Reshaping a minibinder against Htaa

The binder covers a patch of the Htaa protein from Actinomycetes where strands and neighbouring loops present aromatic and aliphatic side chains among polar and charged ones.

Target sequence: MTETGDRDEYGTGLTWGLKRSFISYVSRLPDLRHAAVDGASIVRPSLLHFEFAEYANGVAKFKGDVRIAGHGNLLYVMITDPWVEFTAEGGVLSVIDIQYWPDRDRRLPLATLRGGAPELRAFLTEEGRAVFGDQYPAGIELDPVVIRLPDPA

Starting minibinder, 86 residues: QDYPSLDLDNNKVLRIRQDKNGKIRINLFVFADPNILDIKGAINIEVDSKKLSEEEIEKIAEILGKEGGLSEEQVEAVKEALKKFQ

Structure prediction before any mutation:
Amino acid sequence: MTETGDRDEYGTGLTWGLKRSFISYVSRLPDLRHAAVDGASIVRPSLLHFEFAEYANGVAKFKGDVRIAGHGNLLYVMITDPWVEFTAEGGVLSVIDIQYWPDRDRRLPLATLRGGAPELRAFLTEEGRAVFGDQYPAGIELDPVVIRLPDPA
Amino acid sequence: QDYPSLDLDNNKVLRIRQDKNGKIRINLFVFADPNILDIKGAINIEVDSKKLSEEEIEKIAEILGKEGGLSEEQVEAVKEALKKFQ
């Protein structure tokens, strides 16, 4: 029995648990706040889903906005409009870069992806460290990303 | 490894990091309310040197104070944090 089947239940889109140890940690914070809007949902405490938006030029674009905060706002994670650019090794997962907010045109390469669809292993980039408040080293393995694209018309 | 984060008040968070090449990045995150998941904006400053001069510290603190709406006390706190990178 594997947990991969649970991620597949959510249909087209991007399904991702971020990092299990991070979710476990924030779940214990007395001032935890979180939200998922605009095409994102928290389908259970350790699992996010982002709706499919578009596929073009080797890039799968998903939409939605997940925010997680604690310790006031010293811990503040924003995962907004994840995109996957497919490469020979797997892909690159990018998000809107909070460092330039409210500019939505600046993207941050959050993780490199390895393996084959639908489930790809994810590894934090140096740039992506900022997304998790610099709590993790670059190269650390994150939860796998599950990608389901719609059938071609 | 230790990247200082400073809560200037409940709605303004300063973060300073230095990458493997020595480049210094300064972020000031401005939030609407600490109990609401709403960020108003961020100010991002990059410096391509391994150390900050006193002149750079003054200039960066002035930019963050003006653009971030910081009080004089908060601007001084920013300067003190930046001095760790002199």

Every structure here, and every gain, loss or tie, is a computed estimate and not a measurement. Each mutant is a changed copy of the incumbent, the best binder so far.

Does I to S at position 36 reduce predicted affinity? No, it raises it. The binder's loop residue I36 only grazes target R33, whereas S36 makes a backbone hydrogen bond to target N73. A small polar residue may let this loop settle better. The mutant becomes the incumbent.

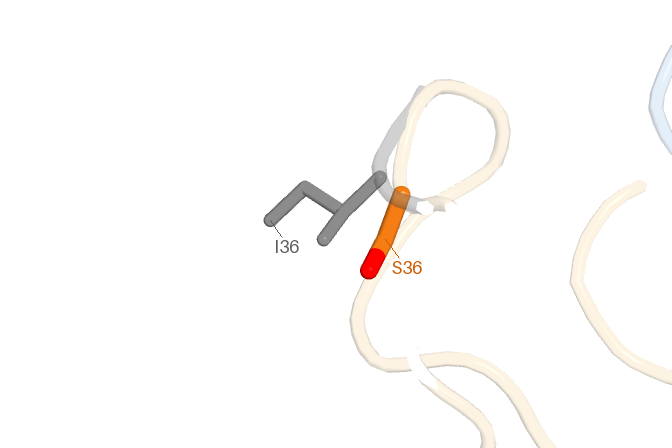
I to S at position 36, with the old side chain gray and the new one orange; target residues, blue in other close-ups, are too distant to be drawn. Only one of the repeated predictions is pictured each time, with dashes for its possible hydrogen bonds; some don't hold up in repeat predictions, and the text doesn't count them.

What happens to predicted affinity with R to E at position 15 and L to A at position 37? It falls sharply, and no reliable binding arrangement emerges. In the incumbent, strand residue R15 hydrogen-bonds to the backbone of target Y76, and loop residue L37 rests against target R33, H34, A35 and R67. Alanine probably cannot fill that space, though the charge reversal may also contribute.

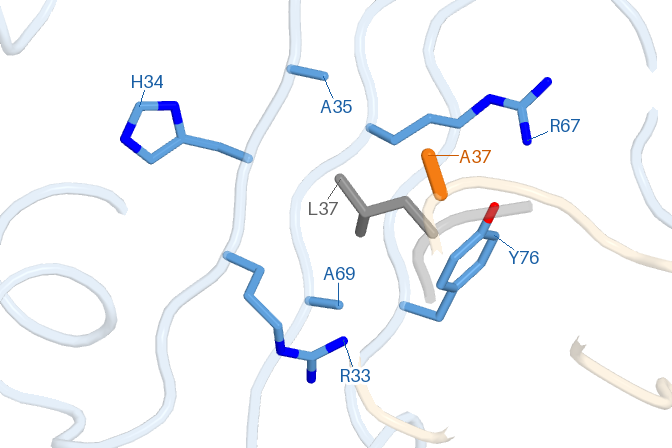
L to A at position 37, overlaid on the earlier pose, near target R33, H34, R67 and Y76.

Where does the mutant with D to F at position 2 and L to F at position 37 land relative to the incumbent? Below it in predicted affinity. Position 2 makes no lasting contact either way. F37 keeps leucine's partners and adds packing on target A69 and Y76, but binder N44 loses a hydrogen bond to target W101. Broader local contact need not improve the whole interface.

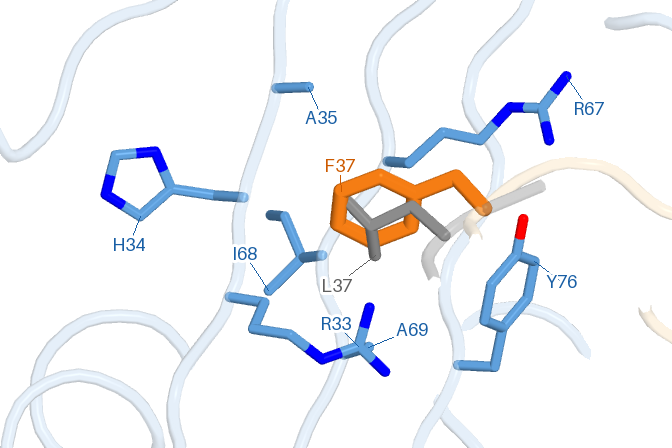
L to F at position 37, near target R33, H34, R67, A69 and Y76.

Is D to K at position 7 with F to N at position 31 predicted to be beneficial, detrimental or neutral? Strongly detrimental. Both are strand positions. K7 merely brushes target L74, which D7 packs against, and N31 gives up the ring's contacts with target N73 and Y76. Losing that aromatic surface is a plausible cause.

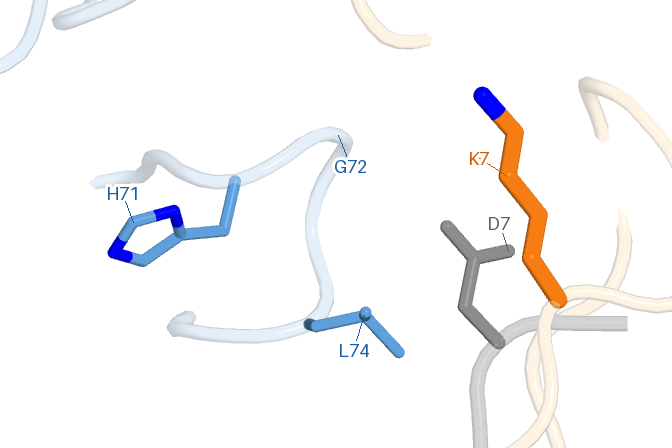
D to K at position 7, near target H71, G72 and L74.

Is Q to Y at position 1 with V to D at position 13 a predicted downgrade? Yes, a large one. The new terminal tyrosine reaches target Y25 and Q135, but strand position 13 loses its packing on target N73. A charge beside the target's hydrophobic L74 may be costly.

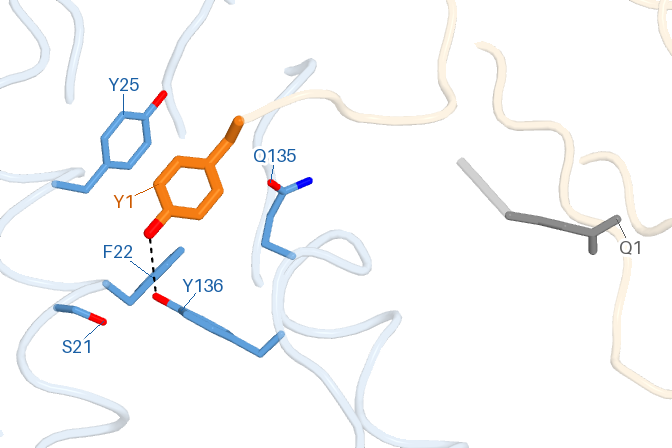
Q to Y at position 1, with the old binder overlaid on the new pose, near target Y25 and Q135.

Does D to S at position 7 with S to I at position 36 reduce predicted affinity? Yes, it does. S7 still touches target L74. The restored I36 loses the hydrogen bond to target N73 and takes over the site around target R33 and H34, displacing binder L37. This suggests that adjacent hydrophobic residues compete for one site.

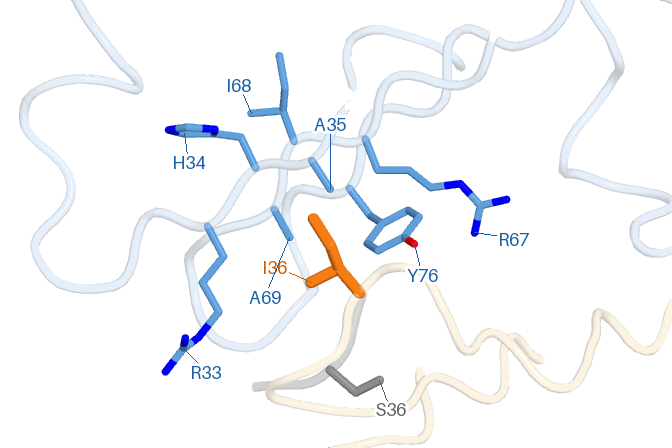
S to I at position 36, near target R33, H34, A35, R67 and Y76.

How does predicted affinity respond to R to V at position 25 and L to G at position 37? It drops steeply, leaving no trustworthy model of the complex. The changes remove a strand arginine lying against target Q99 and Y100, and the whole leucine side chain. Shrinking position 37 is again a suspect, but is not tested alone.

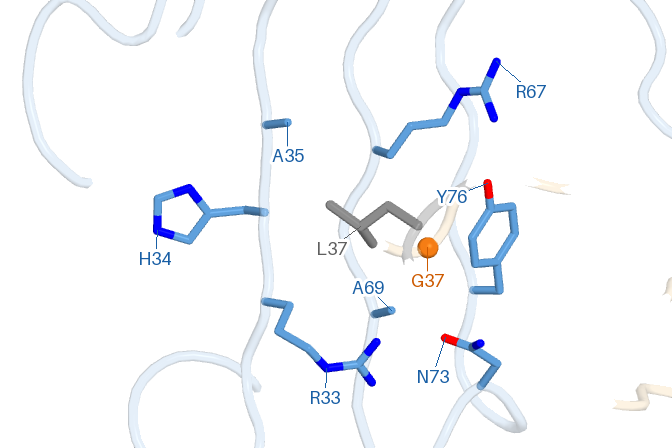
L to G at position 37, overlaid on the earlier pose, near target R33, H34, R67 and Y76.

Where does I to L at position 39 with G to K at position 41 place the mutant? Above the incumbent in predicted affinity. Loop residue L39 keeps isoleucine's contacts with target Y76, I98 and W101 and adds a backbone hydrogen bond to W101. K41, on the adjoining strand, only skims target W101 and P102. Leucine may fit this hydrophobic cluster better, but the credit belongs to the pair, and both carry forward.

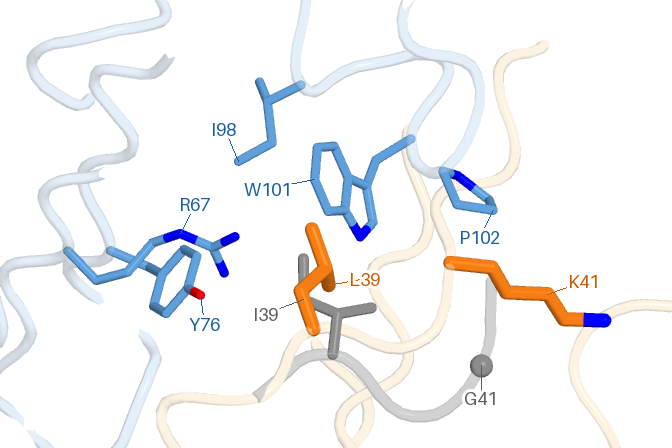
I to L at position 39 and G to K at position 41, near target Y76, I98, W101 and P102.

Is R to E at position 15, on its own, beneficial, detrimental or neutral in the prediction? Neutral, so the incumbent stays. Hydrogen bonds to the backbone of target Y76 and A130 vanish, while binder N27 and N44 gain bonds to target Q99. The arginine seems dispensable, which points to alanine at position 37 as the earlier pair's problem.

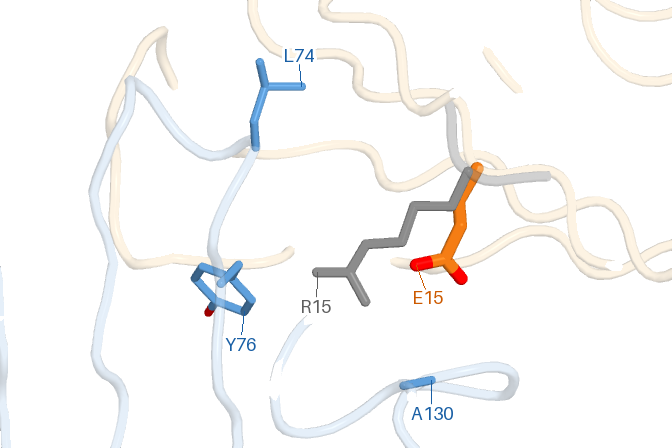
R to E at position 15, near target L74, Y76 and A130.

Should L to F at position 37 with E to T at position 46 count as a predicted downgrade? Yes, a severe one. The binder shifts, and F37 leaves target R33 and H34 for target A35, V37 and D65. On its strand, T46 loses glutamate's hydrogen bond to target Y100. Either the bulkier ring or the shorter polar side chain could unsettle the fit.

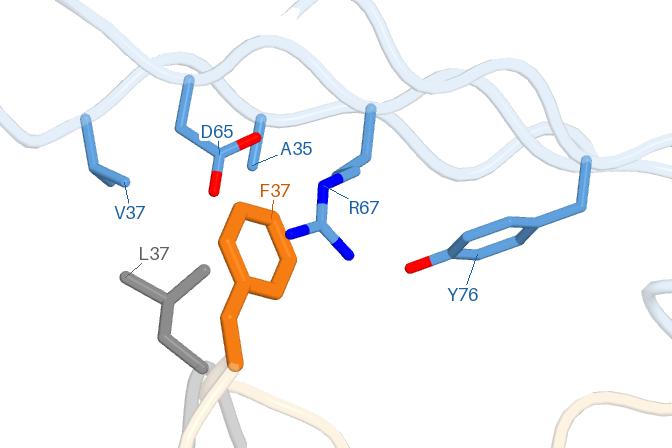
L to F at position 37, with the old binder overlaid on the new pose, near target A35, V37, D65 and R67.

Does F to Y at position 31 with L to V at position 39 lower predicted affinity? Yes, greatly. Y31 retains the contacts with target N73 and Y76, but the shorter V39 no longer reaches target I98. A gap in that cluster, or an awkwardly placed hydroxyl, could explain the loss.

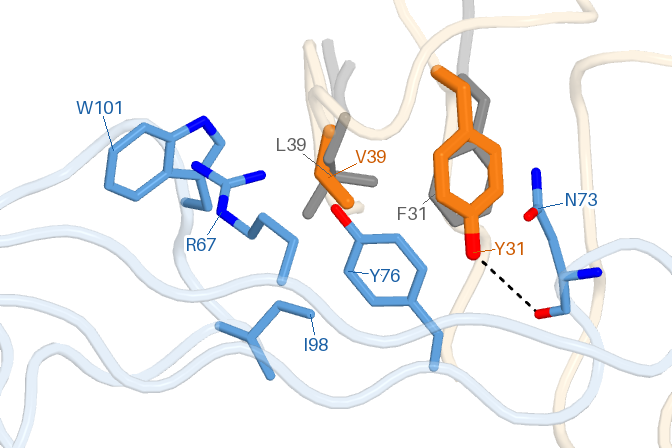
F to Y at position 31 and L to V at position 39, near target N73, Y76, I98 and W101.

Which way does predicted affinity move with R to F at position 17 and K to Q at position 41? It falls. Strand residue F17 lies against target A130 and D134 but cannot form arginine's salt bridge with D134. Q41 is as peripheral as lysine, so the lost charge pair is the likelier reason.

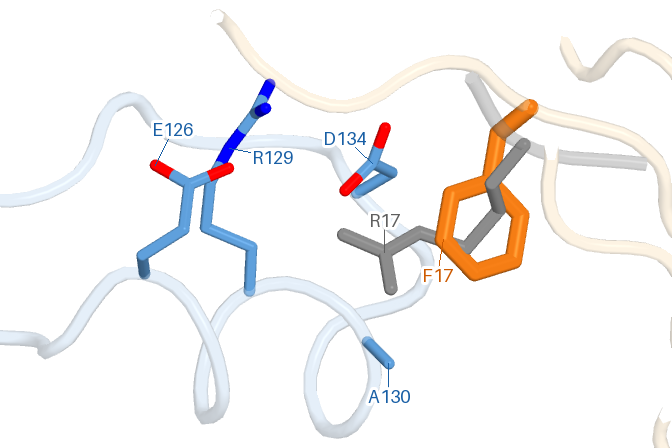
R to F at position 17, near target E126, R129, A130 and D134.

Where does R to Y at position 25 land against the incumbent? Far below it in predicted affinity. The arginine has no steady contact here, and tyrosine just grazes target Q99. The binder nevertheless moves, with D7 leaving target L74 and F31 leaving target N73. The local contacts do not explain why.

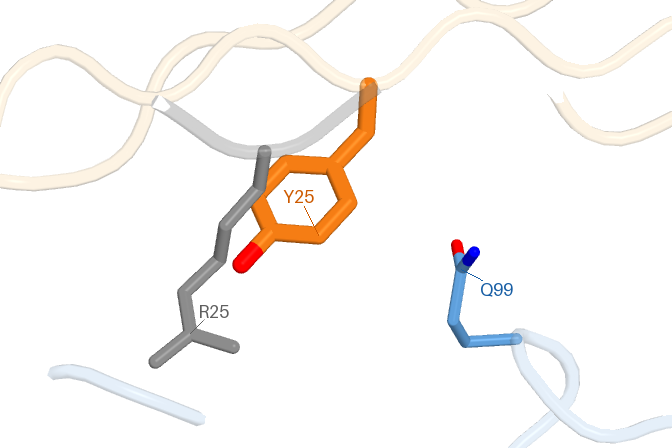
R to Y at position 25, near target Q99.

Is S to A at position 5 with A to V at position 42 predicted to be beneficial, detrimental or neutral? Beneficial. Strand position 5 touches target L74 before and after. V42 keeps the packing on target Q99 and the backbone pairing with W101, and now reaches I98 too. Both changes plausibly suit their hydrophobic neighbours, and the pair joins the incumbent.

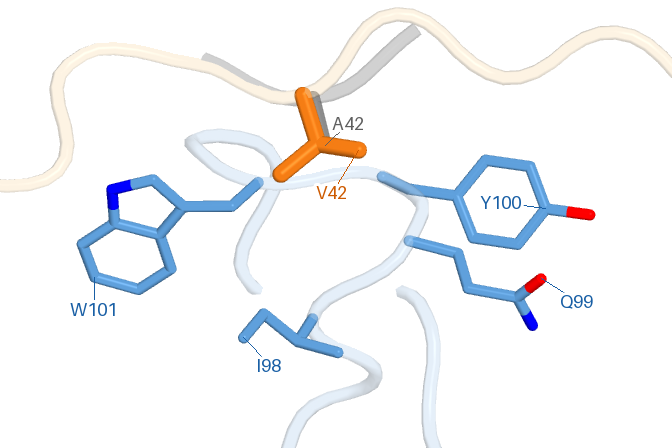
A to V at position 42, near target I98, Q99, Y100 and W101.

Is D to K at position 7 with N to L at position 27 a predicted step down? No, essentially a lateral move, and it is not kept. K7 lies against target G72 and L74, and strand residue L27 packs more fully on target Q99, while binder V42 loses target I98. Lysine seems tolerable here, which casts suspicion on its earlier partner, asparagine at position 31.

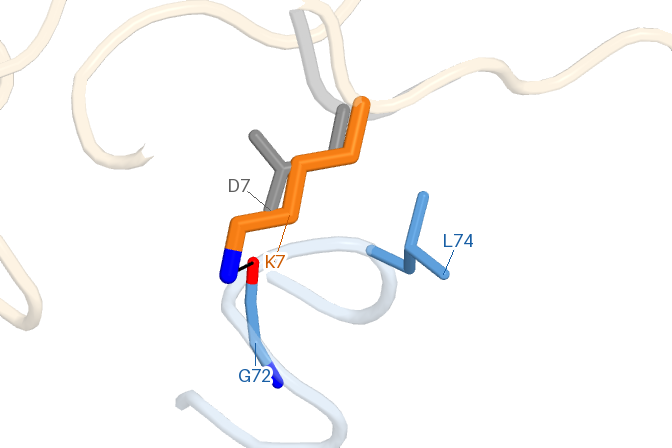
D to K at position 7, near target G72 and L74.

Does R to Y at position 25 reduce the predicted affinity of this incumbent? No, it leaves it about as is, and arginine stays. Both side chains only brush target Q99. The same change was very costly before positions 5 and 42 were altered, so its effect appears to depend on the background.

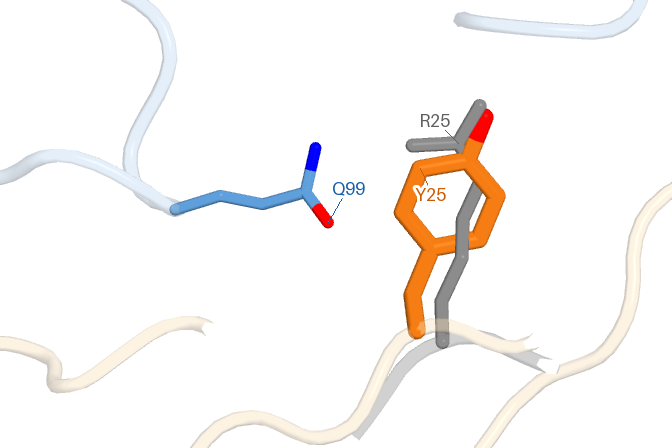
R to Y at position 25, near target Q99.

What do F to A at position 31 and L to V at position 39 do to predicted affinity? It falls a long way. A31 loses target Y76 and scarcely meets N73, and V39 again falls short of target I98. Together they probably leave too little hydrophobic surface around Y76.

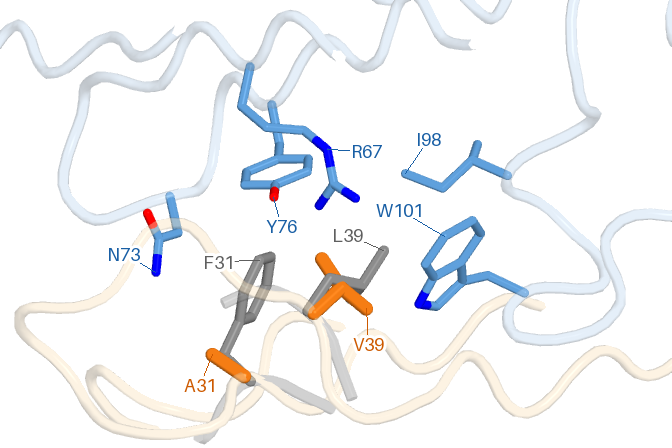
F to A at position 31 and L to V at position 39, near target N73, Y76, I98 and W101.

Where does N to Y at position 27 with V to I at position 42 leave the mutant? Below the incumbent in predicted affinity. Y27 packs against and hydrogen-bonds to target Q99, and I42 keeps valine's contacts, but binder F29 loses target I98. The larger side chains may crowd this corner.

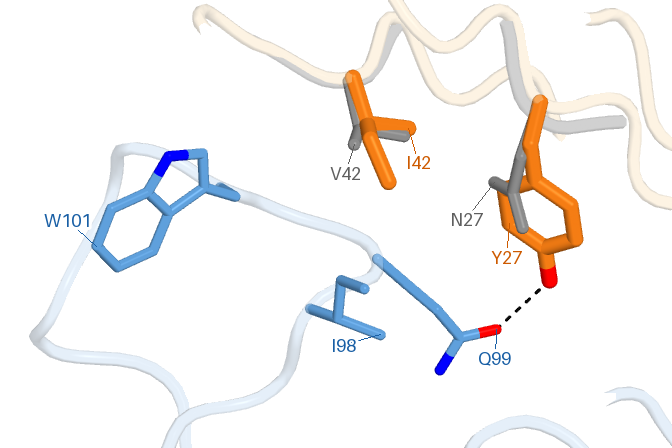
N to Y at position 27 and V to I at position 42, near target I98, Q99 and W101.

The best design carries A5, S36, L39, K41 and V42. Its modelled interface is confident, and its predicted affinity is far above that of the start.

Final sequence: QDYPALDLDNNKVLRIRQDKNGKIRINLFVFADPNSLDLKKVINIEVDSKKLSEEEIEKIAEILGKEGGLSEEQVEAVKEALKKFQ

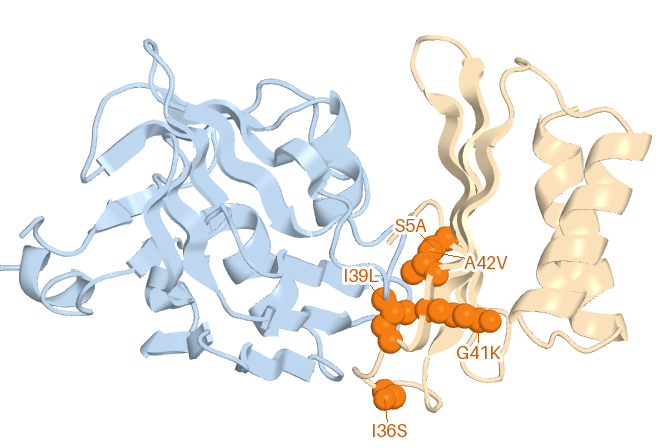
The final complex, target pale blue and binder pale orange, with side chains that differ from the start as orange spheres.

The predictions favor hydrophobic side chains of well-matched size: binder F31 against target N73 and Y76, L37 against target R33 and H34, and L39 and V42 at the target cluster around I98 and W101. They also favor small S36, which leaves room for L37, and uncharged A5 and V13 near target L74. Binder R17, near target D134, and E46, bonded to target Y100, look worth keeping, while positions 7 and 15 appear more forgiving.

The predictions argue against shrinking positions 31, 37 or 39, placing phenylalanine at 37 or a charge at 13, and enlarging 27 and 42 together. Most of this evidence comes from paired changes, so each single-position preference remains an inference.